# Shaping a Minibinder Against Hfq

A tryptophan on a beta strand is the most distinctive residue of this site on Hfq, an RNA-binding protein from Pseudomonadota. The site also offers other nonpolar side chains and several charged ones.

Target sequence: MSNDKKQNLQDVFLNTVRKNKTALTIFLVNGVKLQGVVTWFDNFCVLLKREGQIQLVYKHAISTIMPSQPVQLFDKDEGEDESAD

Starting binder sequence: SKKEKEEIVKAALKALFSSPENASEEQKKQLEELAKKYEAALEKADTIDDILDIFMAAHEEAAKIIGDEEDIEKFSLKFTELIIKILQLFEN

Structure prediction before any mutation:
């Protein structure tokens, strides 16, 4: 993803966990916890999938996103990089 | 079938990009051209992940054409509704 001028860390995080299909726990501001994998997101919402069910979660309702395993936000998978440095 | 799913996805993209009601004639033209660009990309998509990547890029470009934040929000909700249907289609 991107914006035109600066990297959006939220978008990098969400896209990374979406592509890697990382299991997440999403904590809502109302105290509810949701578990699943992100399949889609935009500026306003995230689609969370678990066992064939899809939940639309509005970003403004999210407090914290906890991945089940470490997430690398600067992974070179996305392109031809200069990792030789 | 895979071919039928591809045609459904392409038709849905085309319909979605025609949906902004307040678009000027120039914006409608730009959105139509954008839809054709991404329909061609969908022909090369092999997986649901490829399709989602294409739709995410298409959404970003469409938002730039639409410009107005309130109109973009309405478009994004319709876009996400479409994505839900596509995900359900490929669940099987």
């Amino acid at each position: 993803m991107s914006n035109d001028k600066k990297q959006n860390l939220q978008d990098v995080f969400l896209n990374t966990v979406r592509k890697n299909k990382t299991a997440l726990t999403i904590f809502l501001v109302n105290g509810v916890k949701l578990q699943g994998v992100v399949t889609w997101f935009d500026n306003f919402c995230v689609l969370l999938k678990r066992e064939g069910q899809i939940q639309l979660v509005y970003k403004h309702a999210i407090s914290t996103i906890m991945p089940s395993q470490p997430v690398q936000l600067f992974d070179k998978d996305e392109g031809e990089d200069e990792s030789a440095d | 079938s895979k071919k039928e799913k591809e045609e459904i996805v392409k038709a849905a993209l085309k319909a979605l990009f025609s949906s902004p009601e307040n678009a000027s004639e120039e914006q409608k033209k730009q959105l139509e051209e954008l839809a054709k660009k991404y329909e061609a990309a969908l022909e090369k998509a092999d997986t649901i992940d490829d399709i989602l990547d294409i739709f995410m890029a298409a959404h970003e470009e469409a938002a730039k054409i639409i410009g107005d934040e309130e109109d973009i929000e309405k478009f994004s909700l319709k876009f996400t509704e479409l994505i839900i249907k596509i995900l359900q289609l490929f669940e099987n």

Every structure and outcome here comes from computation, and none from measurement.

The 92-residue binder meets Hfq with its third and fourth helices. Binder residues Phe55, Met56, Phe79 and Ile83 gather around the target's Trp40, while binder residues Asp49, Asp53 and Glu91 form salt bridges to the target's Lys21, Arg18 and Lys49, respectively. All mutations are in the binder. Each mutant is built from, and compared with, the best design so far, called the working design.

## 1. Leu52 to Gln and Ile83 to Val

Changing Leu52 to Gln and Ile83 to Val within the binding region is predicted to disfavor binding. Leu52, in helix 3, only grazes Hfq, whereas Ile83, in helix 4, rests against target Trp40. The mutant cannot be placed reliably on the target. Both mutations reduce nonpolar surface, and either could be responsible. Neither is kept.

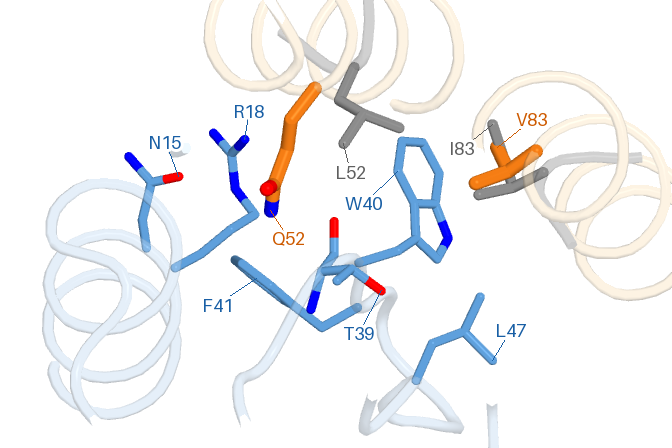
Leu52 to Gln and Ile83 to Val, overlaid on the earlier pose near target Arg18 and Trp40, with old side chains gray, new ones orange and target residues blue. Only one of the repeated predictions is pictured each time, with dashes for its possible hydrogen bonds; the text goes by what most predictions agree on, which may be fewer bonds.

## 2. Phe55 to Leu

The binder is altered by changing Phe55 to Leu, and its predicted grip tightens. Both side chains reach from helix 3 to target Trp40, so the contacts do not explain the gain, though the smaller leucine may fit the indole ring more comfortably. This mutant becomes the working design.

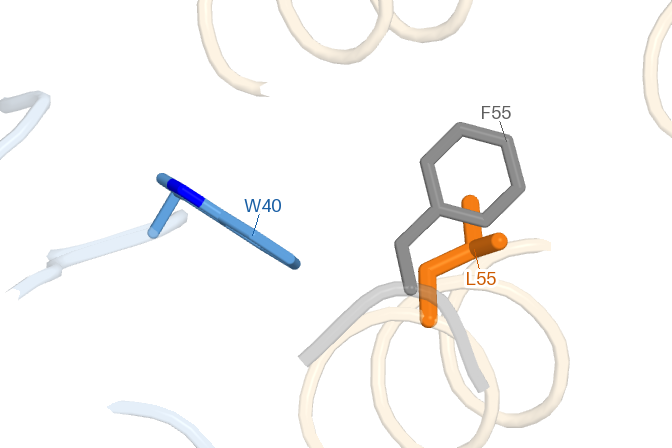
Phe55 to Leu beside target Trp40.

## 3. Asp53 to Trp

What is modeled here is Asp53 to Trp, and it appears to impair binding severely. The helix 3 aspartate pairs with target Arg18. Tryptophan replaces its charge with a bulky ring, which may be why no dependable complex emerges. Asp53 stays.

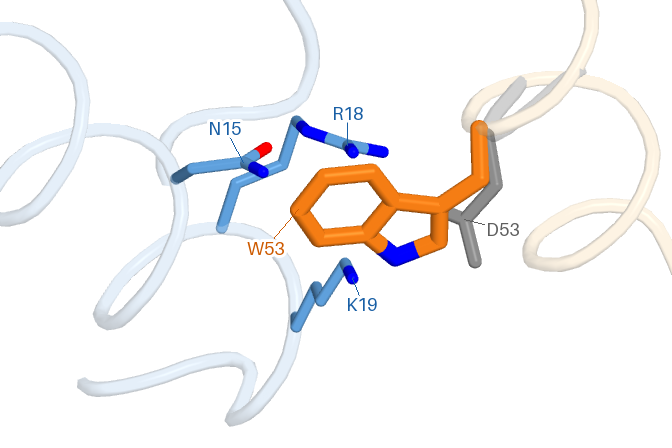
Asp53 to Trp, overlaid on the earlier pose near target Asn15, Arg18 and Lys19.

## 4. Met56 to Arg

For Met56 to Arg, the direction of predicted binding is downward. The methionine, in helix 3, lies against target Arg18, Trp40 and Phe41. With arginine, the binder's placement becomes uncertain, plausibly because a positive charge is unwelcome beside target Arg18. The mutant is discarded.

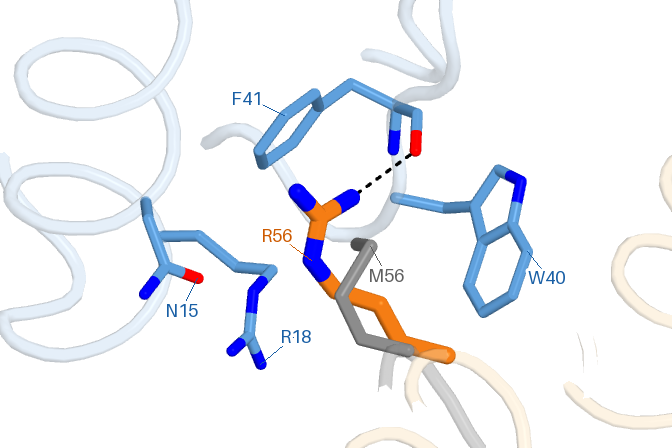
Met56 to Arg with target Arg18, Trp40 and Phe41.

## 5. Asp49 to Gly

Changing Asp49 to Gly in helix 3 is expected to disfavor binding. The salt bridge to target Lys21 disappears, and glycine makes no lasting contact in its place. Its flexibility may also weaken the helix. The working design retains Asp49.

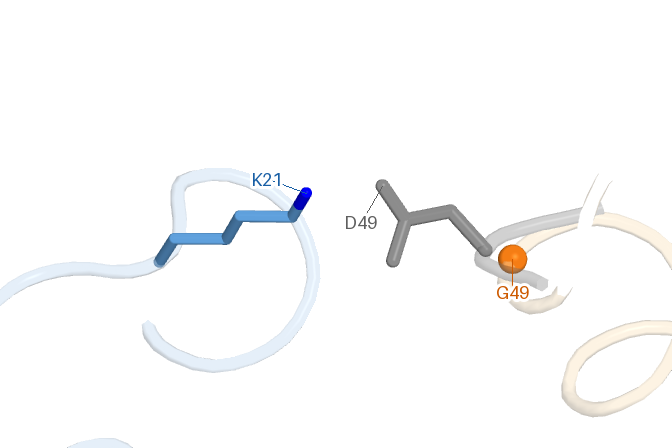
Asp49 to Gly near target Lys21.

## 6. Met56 to Leu

Changing Met56 to Leu loosens the binder's modeled grip. Leucine still meets target Trp40 and Phe41 but no longer packs against target Arg18, and the bridge from binder Glu91 to target Lys49 is also lost. Methionine's longer, unbranched chain seems to offer more than nonpolar character alone, and it stays.

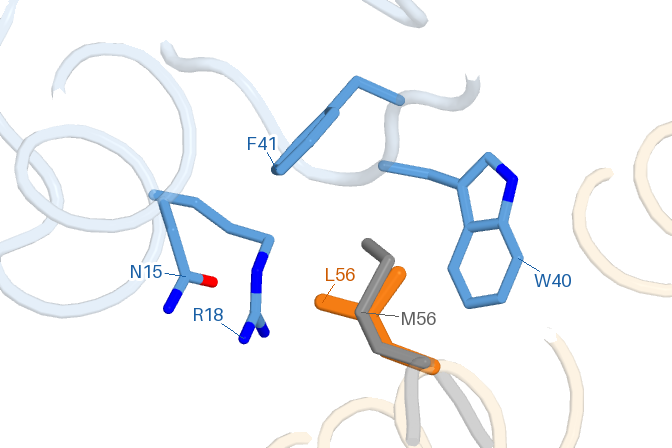
Met56 to Leu with target Arg18, Trp40 and Phe41.

## 7. Asp49 to Leu

Modeled next is Asp49 to Leu, which appears to impair binding greatly. Leucine cannot form the salt bridge to target Lys21, and the mutant finds no convincing position on Hfq. Glycine loses the same charge at less cost, so nonpolar bulk may add a penalty here. Leucine is rejected.

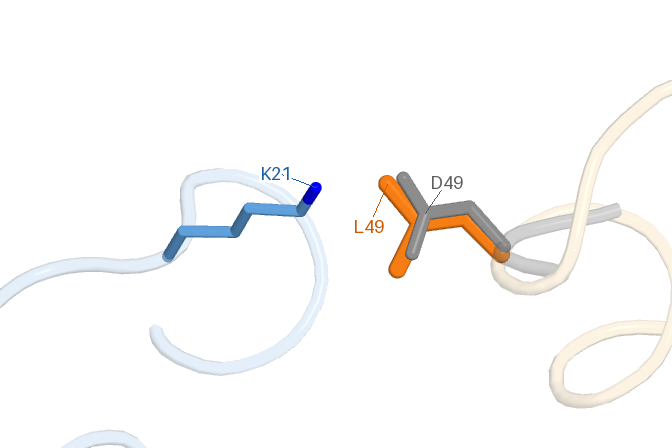
Asp49 to Leu, overlaid on the earlier pose near target Lys21.

## 8. Asp53 to Pro and Leu87 to Phe

With Asp53 to Pro and Leu87 to Phe, predicted binding moves sharply downward. Asp53 ordinarily bridges to target Arg18, and Leu87, in helix 4, touches target Thr39 and Ile54. The mutant's arrangement is too uncertain to read. Proline removes a charge and may distort helix 3, while phenylalanine may crowd its neighbors, but their effects cannot be separated. Both are dropped.

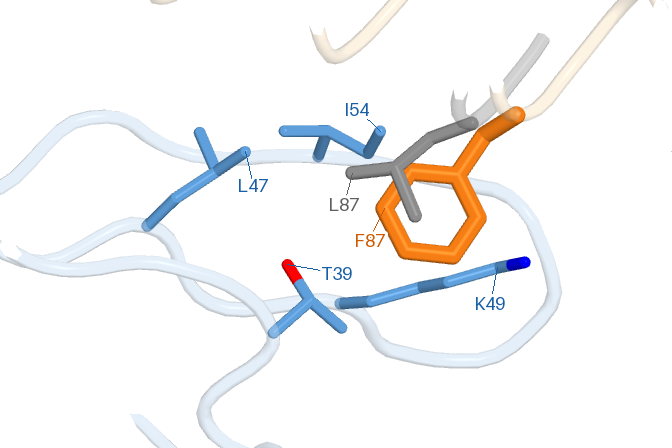
Leu87 to Phe among target Thr39, Leu47, Lys49 and Ile54.

## 9. Gln88 to Tyr

Changing Gln88 to Tyr in helix 4 is predicted to favor binding. Glutamine has no persistent partner on Hfq, whereas tyrosine settles against target Ile54. Its broad ring probably extends the nonpolar interface over this strand residue. Tyr88 joins the working design.

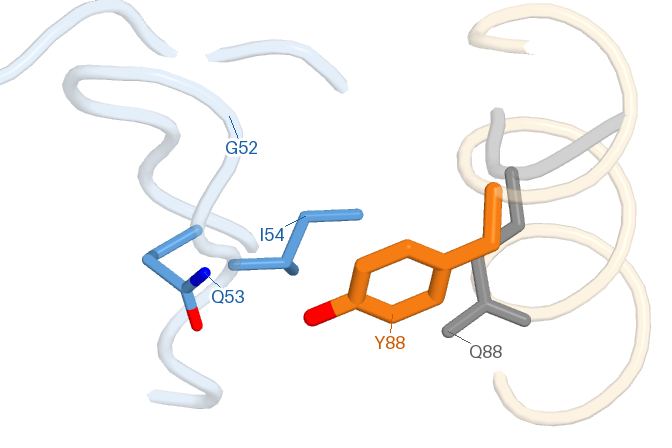
Gln88 to Tyr beside target Gly52, Gln53 and Ile54.

## 10. Leu87 to Ile and Glu91 to Lys

The binder is altered by changing Leu87 to Ile and Glu91 to Lys, and its computed grip loosens. Isoleucine keeps the contact with target Ile54 but loses that with target Thr39. Lysine gives up the salt bridge to target Lys49 and hydrogen bonds to the backbone of target Gly52. Reduced packing, charge reversal or both could account for the decline. Neither mutation is retained.

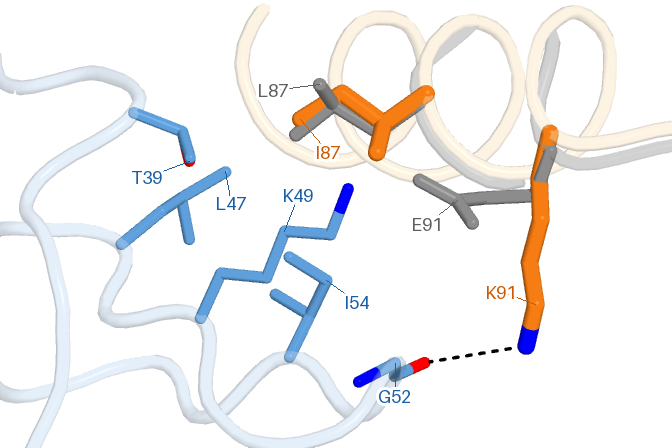
Leu87 to Ile and Glu91 to Lys with target Thr39, Lys49, Gly52 and Ile54.

## 11. Thr80 to Ala and Leu87 to Glu

Modeled together, Thr80 to Ala and Leu87 to Glu appear to enhance binding. Thr80, in helix 4, hydrogen bonds to target Asp42 and packs against target Cys45 and Leu47, while alanine only brushes the surface. Glu87 preserves leucine's packing against target Thr39 and Ile54, adding a hydrogen bond to that threonine and a salt bridge to target Lys49. These additions suggest an explanation, although neither mutation is tested alone. Both are carried forward.

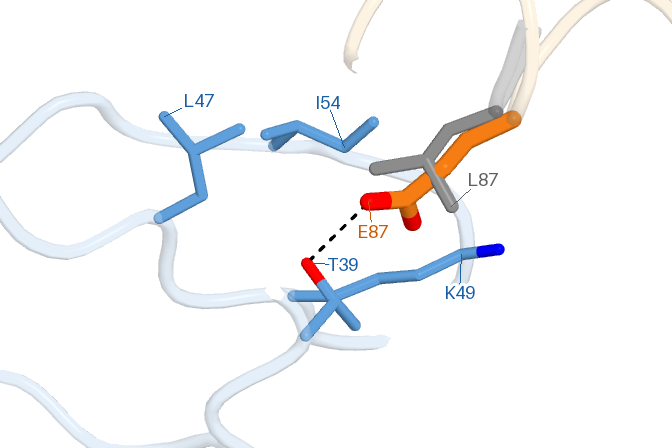
Leu87 to Glu among target Thr39, Leu47, Lys49 and Ile54.

## 12. Leu52 to Ala and Phe79 to Leu

For Leu52 to Ala and Phe79 to Leu, predicted binding falls steeply. The direct contacts explain little: position 52 still skims Hfq, and position 79, in helix 4, still meets target Trp40. Elsewhere, binder His59 loses its packing against that tryptophan, while binder Ser76 gains a hydrogen bond to target Asp42 and binder Glu91 gains packing against target Lys49. Smaller side chains may let the helices shift. The pair is discarded.

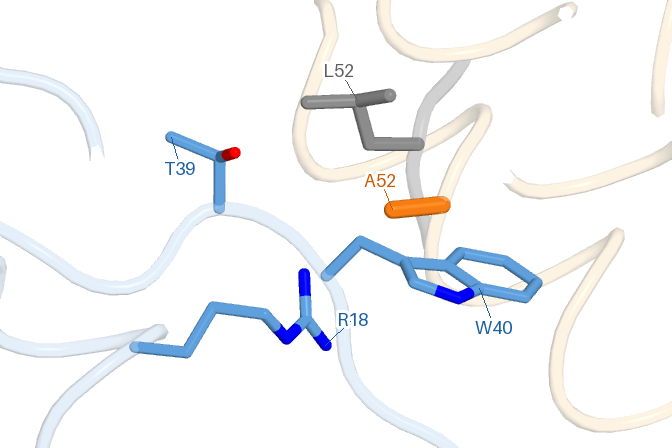
Leu52 to Ala near target Arg18, Thr39 and Trp40.

## 13. Tyr88 to Asp

Changing Tyr88 to Asp within the binding region is predicted to disfavor binding strongly. The packing against target Ile54 vanishes, and aspartate, like the original glutamine, finds no stable partner. This supports the inference that a large ring suits the position better than a smaller polar group. Tyr88 remains.

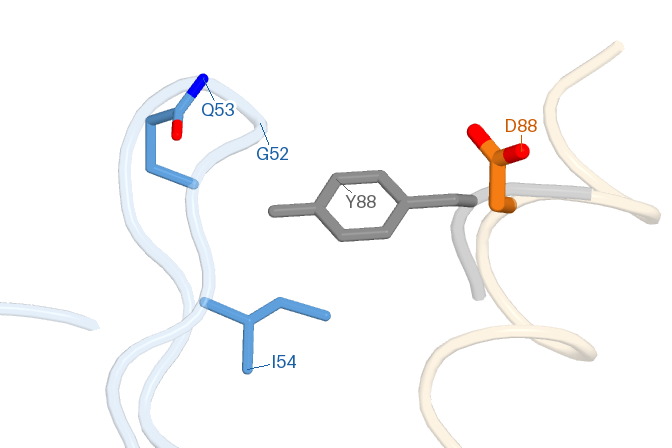
Tyr88 to Asp beside target Gly52, Gln53 and Ile54.

## 14. Glu69 to Arg

Changing Glu69 to Arg loosens the binder's predicted grip. The helix 4 glutamate leans on Phe44 in a target loop, which arginine scarcely touches. Poorer packing may be the cause, though the reversed charge could also matter. Glu69 is kept.

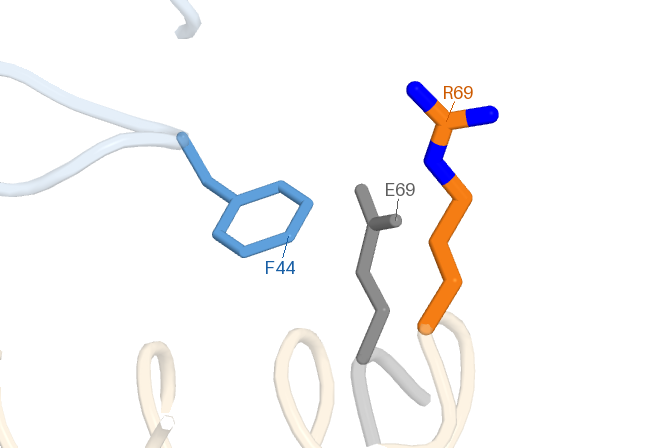
Glu69 to Arg near target Phe44.

## 15. Glu73 to Arg and Glu91 to Asp

What is modeled here is Glu73 to Arg with Glu91 to Asp, and the pair appears to enhance binding. Both helix 4 positions keep their partners: residue 73 lies against target Phe44, and the shorter acid at 91 still bridges to target Lys49. The contacts leave the gain unexplained. Both mutations enter the working design.

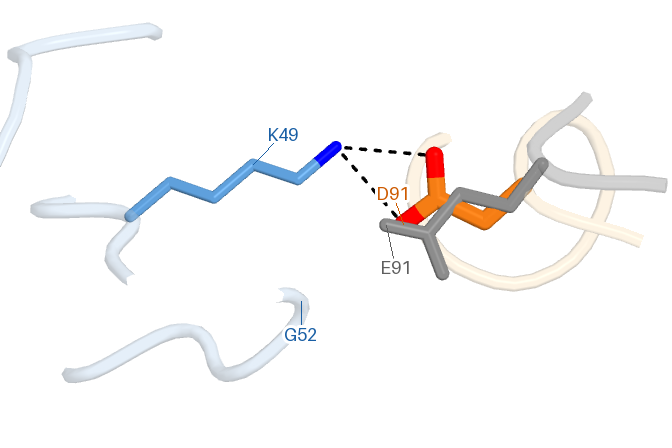
Glu91 to Asp with target Lys49 and Gly52.

## 16. Asp49 to Pro and Ile83 to Leu

With Asp49 to Pro and Ile83 to Leu, computed binding turns sharply downward. Asp49 pairs with target Lys21, and Ile83 fits against target Trp40 and Leu47, but the mutant gives no trustworthy complex. Losing the acid is consistent with the earlier declines at position 49, although proline's rigidity or leucine's different branching may contribute. Neither is adopted.

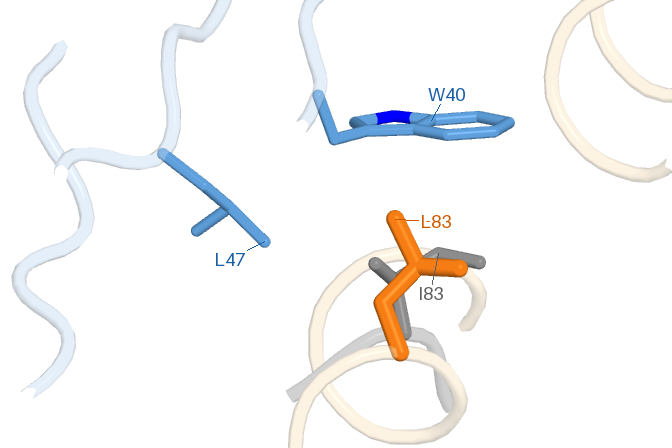
Ile83 to Leu beside target Trp40 and Leu47.

## 17. Lys2 to Leu

Changing Lys2 to Leu in helix 1 is predicted to favor binding. Neither side chain makes sustained contact with Hfq, so the interface offers no explanation, and any effect is presumably indirect. Leu2 is kept.

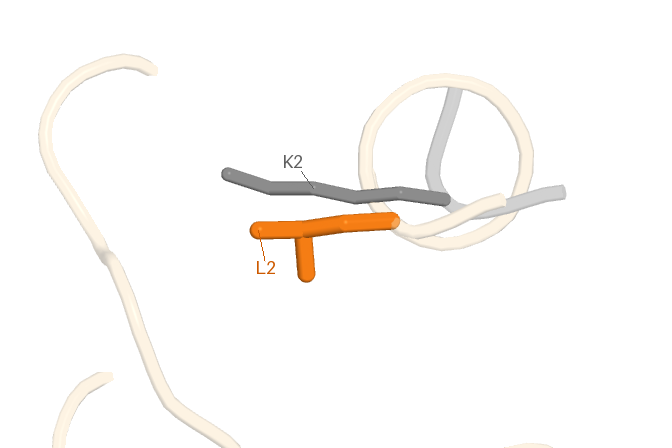
Lys2 to Leu, with no target residue near enough to draw.

## What Hfq asks of a binder

Mutant 17 is the best design overall, with a confidently modeled interface and far better predicted binding than the start. It carries Lys2 to Leu, Phe55 to Leu, Glu73 to Arg, Thr80 to Ala, Leu87 to Glu, Gln88 to Tyr and Glu91 to Asp.

Final binder sequence: SLKEKEEIVKAALKALFSSPENASEEQKKQLEELAKKYEAALEKADTIDDILDILMAAHEEAAKIIGDEEDIRKFSLKFAELIIKIEYLFDN

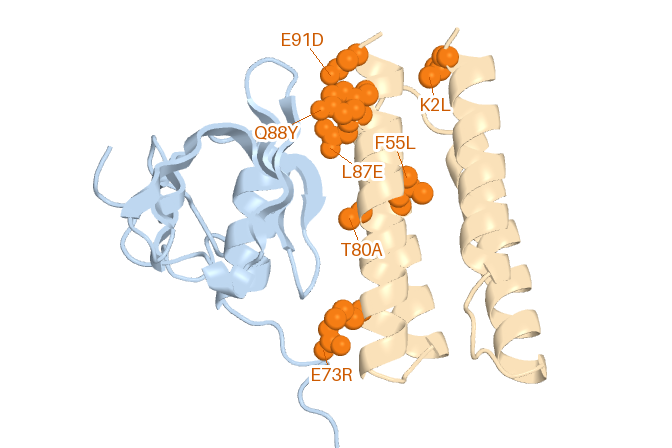
The final complex, with Hfq pale blue, the binder pale orange and side chains that differ from the start as orange spheres.

The predictions favor a closely fitted, largely nonpolar cluster around target Trp40, formed by binder Leu55, Met56, His59, Phe79 and Ile83. Shape appears to matter, since leucine is preferred to phenylalanine at 55, and methionine to leucine or arginine at 56. Binder Ile84 and Tyr88 extend the packing over target Ile54, whose backbone also hydrogen bonds to the tyrosine in the final model. Binder Ile72, Arg73 and Ser76 cover target Phe44.

Around this cluster, the predictions favor acids facing Hfq's basic residues: Asp49 for target Lys21, Asp53 for target Arg18 and Lys19, and Glu87 and Asp91 for target Lys49, though the last two arrive only in paired mutations. They disfavor removing the acids at binder positions 49 and 53, placing arginine at 56 or 69, and exchanging the ring at 88 for aspartate. On the less direct evidence of double mutants, they also discourage proline in helix 3, lysine at 91, and trimming the nonpolar side chains at 52, 79 and 83.